Swaps in a Nanobody Against a DUF4336 Domain-Containing Protein: Questions and Predictions

Target, a bacterial DUF4336 domain-containing protein: MAQLTPFGPGLWLLAAPLKMLGLQLGTRMTVIRLDDGSVVLHSPVVIDDTLAKEIEAIGPVRHIIAPNTFHHLYVGSARDHWPEARVYGPEALKKKRPDLRLDTYLNENADLPFASELQPVTIDGTLFHETVLVHKATKTLVSSDLLENFPDCDHLLTRIYLKVNGVYGKPGWSRILRLAYRDHKAARASMNRLLALDFDRVILAHGVPVERDAHDVIEASYKFLDS
Starting nanobody, numbered sequentially from its first residue: QVQLVESGGGLVQVGGSLRLSCVVSGSISKRSVIGWYRQAPGKRREMVADIDNNGNPYYAGSVKGRFTISRDNAKKTSYLQMNNVKPEDTGVYYCRLYAGGEYWGQGTQVTVSS

Folding the sequences together gives this model.
């Protein structure tokens, strides 16, 4: 049974197992309590009744976020637990998941009720269509597919994959996933806007959060956009 | 406190030129990005151009080749030179600053007439 792990005021994390093409990459949900006491679920994992009660002890769930076109799998089941919560996701997700109700399109220009606490930035020019959120109170970037960080990995196949892709032992962005960056100039402009914001830490879906030097890590990981 | 003030909007004939200015008051971090956005009535606000602290610009496809963004860091000012304007360029133009946080100006109206 998974337990929510505190990650600063108003933030909780829950890592869960996830295999992708035989690779044990894991995933992560971020739970965020807003100043009005309501709760945001970012990139939900499977939520059983015990986890739902733990989340509800933090506050009423009002917002459920699919942060990109790949981290949407359990948004529907999270909505079934909290049917009155609003569901947010990129407009591109509507074509991929026509069965999934999206109440609000997620992007940096959307009129989001939590924007004063969670500053959105959309990473343009990619197949991910990810909008990341800067949690201002803790200077923490809430993301899913912006960085990967695997200091260690016991599964041999996954470790080889991570080493080949440059994300083993050091945070970075996988070499193979750079192919999803289809417009480097657009993505660079988005990264420059992100890097202009104030944060020290990065929450990510795959691996261990980056807890310091966030700007330097992102700069190093995305130098490939400049070629 | 950071404030952005746009100026230079007005009426311009199709094919004409107009220069917008955005003056930033307050402190600006070394990683700042100044952007220009526009909003036509009934449409979403859209990006026109961004410029980073080193002067590297990025343009929306609809304005590339016609508009030029620049910035003068000593004056804390960004300029948007609009050349060969078209009717679809009509709208309210906003300056946006990323510098630790995000800030918007009040906007300046640009109207392209035949």

Every structure and every verdict on binding below is computed; nothing here was measured in a laboratory.

1. Does swapping D to S at position 52, together with A to S at position 99, weaken binding? In the starting design, D52 in CDR2 hydrogen-bonds the target's N192, while A99 in CDR3 only comes near the target's A196.
Prediction: No, it strengthens it, and both swaps are carried forward into the working design. S52 keeps only a slight contact with N192, and S99 sits near A196 much as the alanine did. The visible contacts shrink rather than grow, so they don't explain the gain, and the pair doesn't show which swap matters.

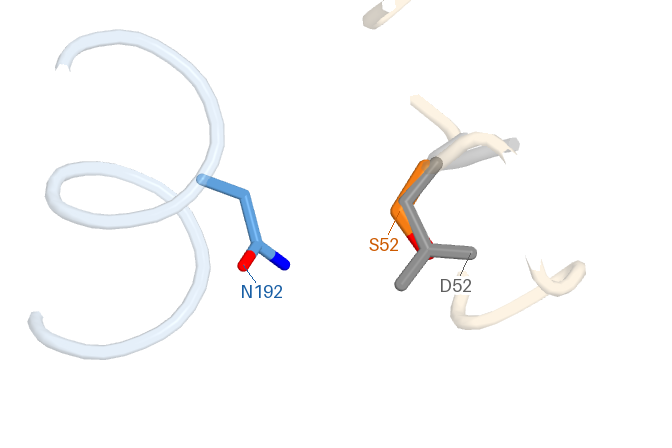
Close-up of D to S at position 52, with the old side chain in gray, the new one in orange and the target's N192 in blue. These views use one predicted model apiece and draw its polar contacts as dashes; some don't hold up in repeat predictions, and the text doesn't count them.

2. How would N to D at position 53, made together with Y to N at position 58, change the interaction with the target? Both positions are in CDR2. N53 has no steady contact with the target, whereas Y58 lies against the target's K185, A186 and A189.
Prediction: It would weaken it, so the working design stays as it was. D53 still touches nothing steadily, and N58 reaches only A189. A likely reason is that asparagine, smaller and not aromatic, covers less of this helix surface than tyrosine, though the two swaps aren't separated here.

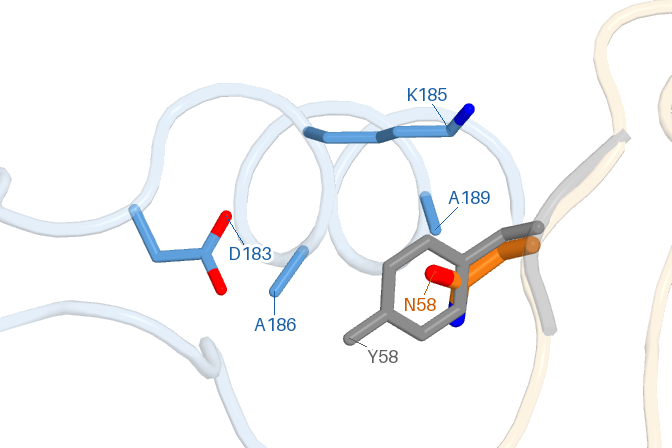
Close-up of Y to N at position 58, with the target's D183, K185, A186 and A189.

3. Should I expect G to W at position 101 to boost binding? G101 is in CDR3 and, having no side chain, makes only a marginal contact with the target's L197.
Prediction: No, expect no change; the working design keeps its glycine. W101 does find partners, resting against the target's S116, Q119 and K136, and the binder's R96 picks up a hydrogen bond to the backbone of E108. Meanwhile the binder's R31 loses its salt bridge with D216. Perhaps the gains and the loss offset each other.

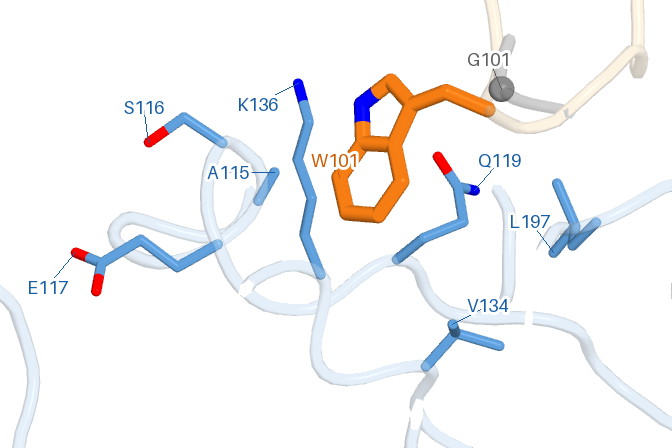
Close-up of G to W at position 101, with the target's A115, S116, E117, Q119, V134, K136 and L197.

4. N to T at position 56 plus G to R at position 100: keep or toss, binding-wise? N56 in CDR2 has a faint contact with the target's R188. G100 in CDR3 hydrogen-bonds A196 and D198, backbone to backbone.
Prediction: Either. Binding is unaffected, and the working design is left alone. T56 has no steady contact, while R100 keeps both backbone hydrogen bonds. That may be why so large a change of side chain costs nothing: the contact at position 100 belongs to the backbone.

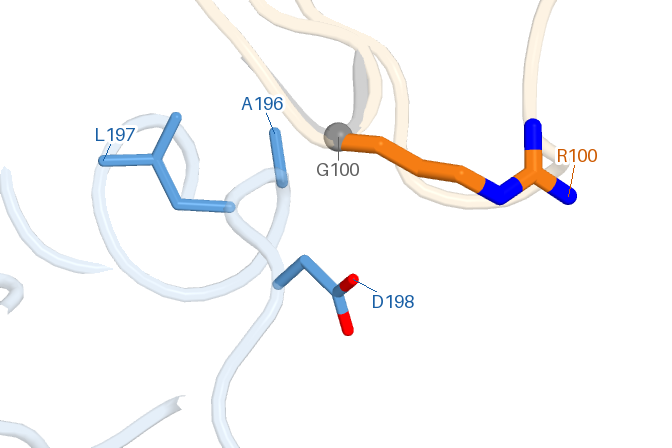
Close-up of G to R at position 100, with the target's A196, L197 and D198.

5. Does E to S at position 102 render the binder less effective at binding the target? E102, in CDR3, both hydrogen-bonds the target's Q119 and lies against it.
Prediction: No, more effective, and S102 joins the working design. The serine still rests on Q119 but loses the hydrogen bond. Elsewhere, the binder's R44 gains a salt bridge with E91, Y37 settles on N109, and Y98 now also leans on E108; in exchange, R31 loses its salt bridge with D216 and R96 loses its own with E108. With contacts both won and lost, the reason for the gain stays open.

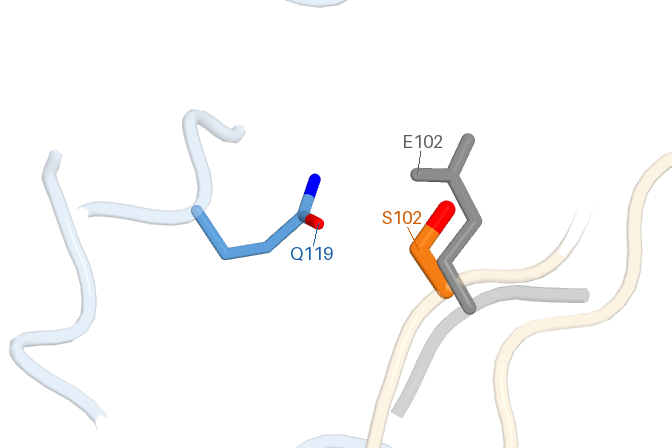
Close-up of E to S at position 102, with the target's Q119.

6. Would you kindly tell me whether the variant with Y to F at position 58 and G to P at position 100 is a gain or a loss for binding, in your view? Y58 covers K185, A186 and A189, and G100 holds its backbone hydrogen bonds to A196 and D198.
Prediction: Seemingly a loss, and neither swap is kept. F58 covers the same three residues as the tyrosine. P100, however, drops both backbone hydrogen bonds and merely grazes A196, L197 and D198, while the binder's R44 gains a contact with Y105. Proline has no backbone N-H, which makes it the likelier culprit, but the pair doesn't prove it.

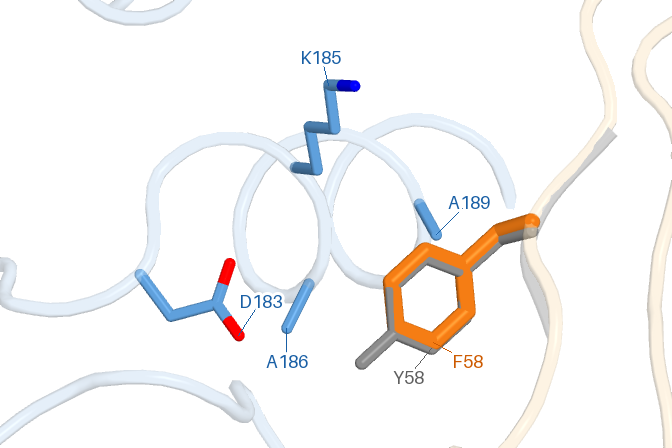
Close-up of Y to F at position 58, with the target's D183, K185, A186 and A189.

7. Does Y to R at position 58, made alone, weaken binding? The tyrosine is still the residue lying across K185, A186 and A189.
Prediction: Yes, it does, and by a wide margin; the tyrosine stays. R58 forms a salt bridge with the target's D124 and keeps A189, but gives up K185 and A186 and brings its positive charge close to that of R193. The new salt bridge evidently doesn't make up for the lost aromatic cover and the repulsion, if those are the causes.

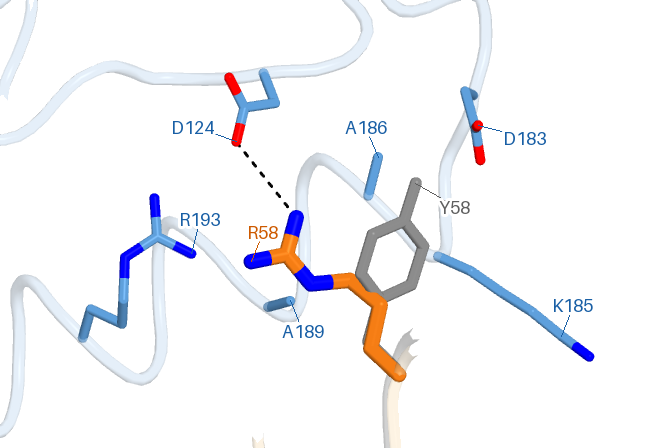
Close-up of Y to R at position 58, with the target's D124, D183, K185, A186, A189 and R193.

8. How would Y to T at position 98, along with G to S at position 100, change the interaction with the target? In CDR3, Y98 hydrogen-bonds E108 and lies against E108, R193 and L197, next to G100 with its backbone bonds to A196 and D198.
Prediction: It would weaken it greatly, so the working design is unchanged. T98 touches R193, A196 and L197 but loses E108, and S100 keeps only the bond to A196. Around them, R96 trades its hydrogen bond to N109 for a salt bridge with E108 and sits near the like charge of R193, R31 loses its salt bridge with E219, and Y37 leaves N109. Threonine is probably too small to do tyrosine's work, though the serine may share the blame.

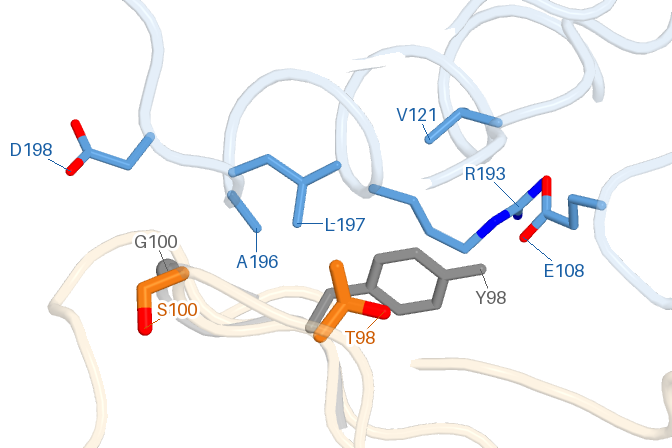
Close-up of Y to T at position 98 and G to S at position 100, with the target's E108, V121, R193, A196, L197 and D198.

9. Should I expect S to Q at position 102 to boost binding? The working design's S102 rests on the target's Q119.
Prediction: No, expect no change; the serine remains. Q102 reaches past Q119 to hydrogen-bond the backbone of P120 and touch L197. One set of modest polar and packing contacts seems to replace another.

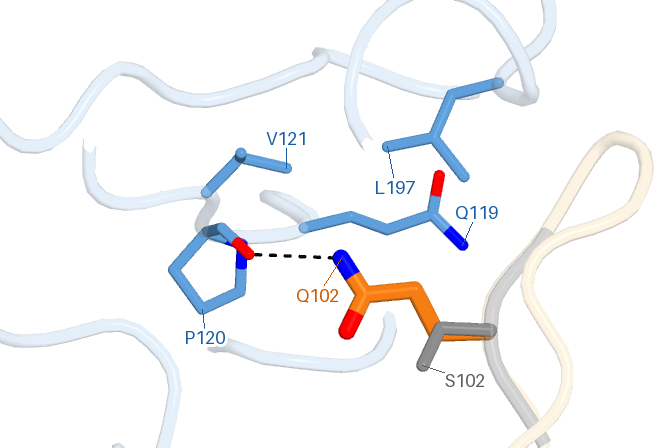
Close-up of S to Q at position 102, with the target's Q119, P120, V121 and L197.

10. D to Q at position 50, combined with G to W at position 101: keep or toss, binding-wise? D50 in CDR2 forms a salt bridge with the target's R193, and G101 barely reaches L197.
Prediction: Keep; binding improves, and both swaps enter the working design. Q50 hydrogen-bonds R193 and the backbone of A189 and lies against both residues. W101 spreads over E117, L118, Q119 and K136, S102 gains a hydrogen bond to Q119, and Y98 no longer rests on E108 but keeps its hydrogen bond there. The same tryptophan made no difference alone in an earlier working design, which points towards Q50, but position 102 has changed since, so the credit stays shared.

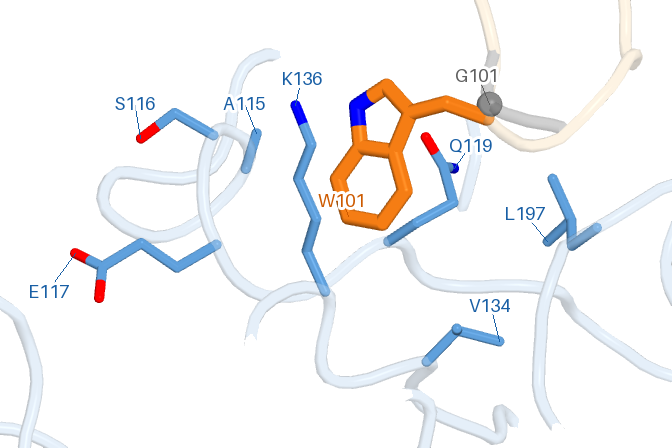
Close-up of G to W at position 101, with the target's A115, S116, E117, Q119, V134, K136 and L197.

11. Does R to L at position 31, paired with Y to I at position 98, render the binder less effective at binding the target? R31 in CDR1 lies on H215 and forms a salt bridge with E219. Y98 hydrogen-bonds E108 and covers R193 and L197.
Prediction: Yes, less effective; both original residues stay. L31 only skims N192, L195, A196 and H215, and I98 rests on R193, A196 and L197 without the bond to E108. R96 swaps its hydrogen bonds to E108 and N109 for a salt bridge with E108, near R193's like charge, and S102 loses its bond to Q119. Isoleucine cannot replace tyrosine's polar contact, a plausible cause, but this variant alone can't clear L31.

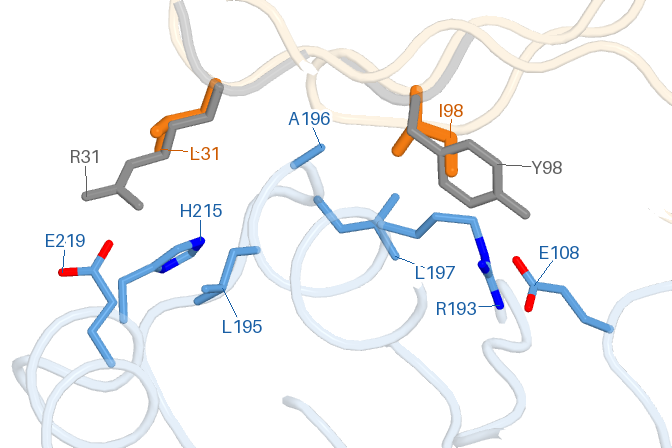
Close-up of Y to I at position 98 and R to L at position 31, with the target's E108, R193, L195, A196, L197, H215 and E219.

12. Would you kindly tell me whether the R to P variant at position 31 is a gain or a loss for binding, in your view? The arginine's contacts are those with H215 and E219.
Prediction: Seemingly neither; a wash, and the arginine is retained. P31 has only faint contacts with L195 and A196, so the salt bridge is gone at no visible cost. It may contribute little overall, perhaps because it is exposed to water.

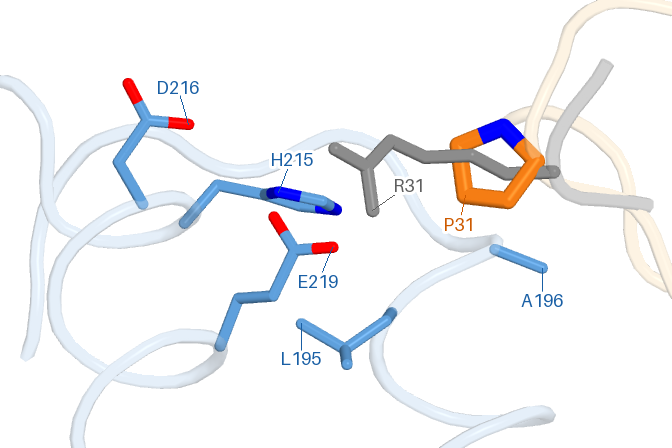
Close-up of R to P at position 31, with the target's L195, A196, H215, D216 and E219.

13. Does R to K at position 31 weaken binding? The swap keeps the positive charge that pairs with E219 beside H215.
Prediction: No, binding looks unaffected, and the working design stands. K31 repeats both contacts, the salt bridge with E219 and the packing on H215, as expected from a side chain of the same charge and similar length.

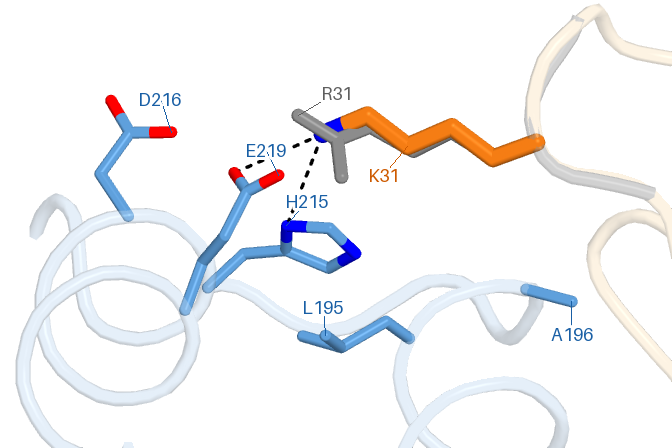
Close-up of R to K at position 31, with the target's L195, A196, H215, D216 and E219.

14. How would R to E at position 31, together with S to N at position 32, change the interaction with the target? R31 pairs with E219, and its CDR1 neighbor S32 just brushes A196.
Prediction: It would weaken it severely, and neither swap is adopted. The model no longer settles on a dependable way of docking, so no new contacts can be read. E31 would bring negative charge towards the target's D216 and E219, a likely source of repulsion, though N32 can't be ruled out.

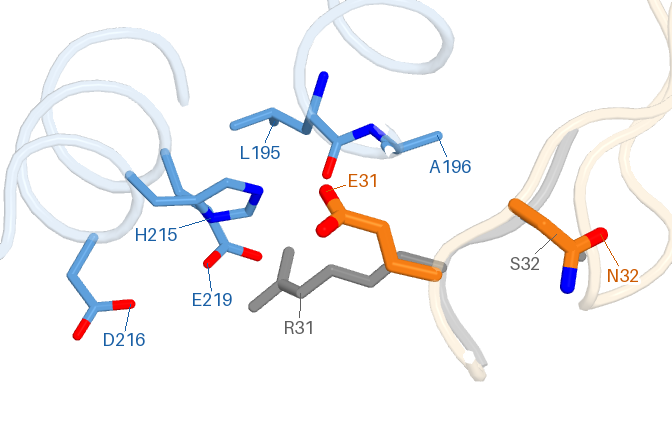
Close-up of R to E at position 31 and S to N at position 32, with the variant laid onto the earlier design's pose and the target's L195, A196, H215, D216 and E219.

The best design overall is therefore the one from variant 10, carrying S52, S99, S102, Q50 and W101, and it is predicted to bind far better than the start.
Final design: QVQLVESGGGLVQVGGSLRLSCVVSGSISKRSVIGWYRQAPGKRREMVAQISNNGNPYYAGSVKGRFTISRDNAKKTSYLQMNNVKPEDTGVYYCRLYSGWSYWGQGTQVTVSS

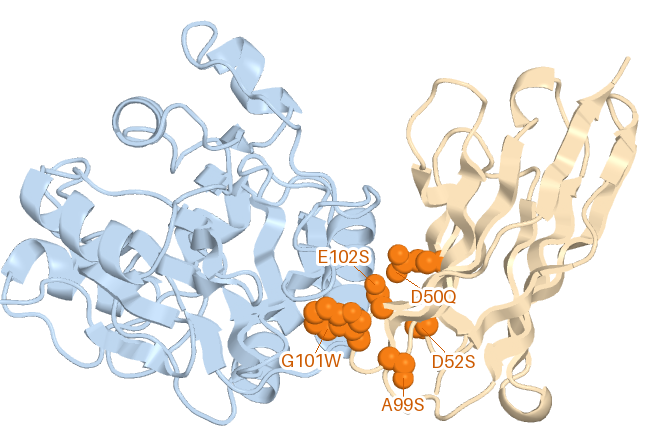
The whole final complex, with the target in pale blue, the binder in pale orange and the side chains that differ from the start as orange spheres.

What does this target want from a binder? The predictions favor a broad aromatic residue at binder position 58, over the target's K185, A186 and A189; arginine there fares far worse. They also favor tyrosine at 98, which can both cover R193 and L197 and hydrogen-bond E108, although its replacements were only tried alongside other swaps. Position 100 works through its backbone, so it tolerates arginine, while proline is best avoided. At 50, glutamine suits R193 and the A189 backbone, and at 101 tryptophan offers wide cover around Q119 and K136, but their joint gain can't be divided. At 102, small serine is favored over negative glutamate, and glutamine does equally well. At 52, serine is acceptable in place of aspartate, for reasons the contacts leave unclear. Position 31 is forgiving of arginine, lysine or proline, but negative charge facing D216 and E219 looks risky.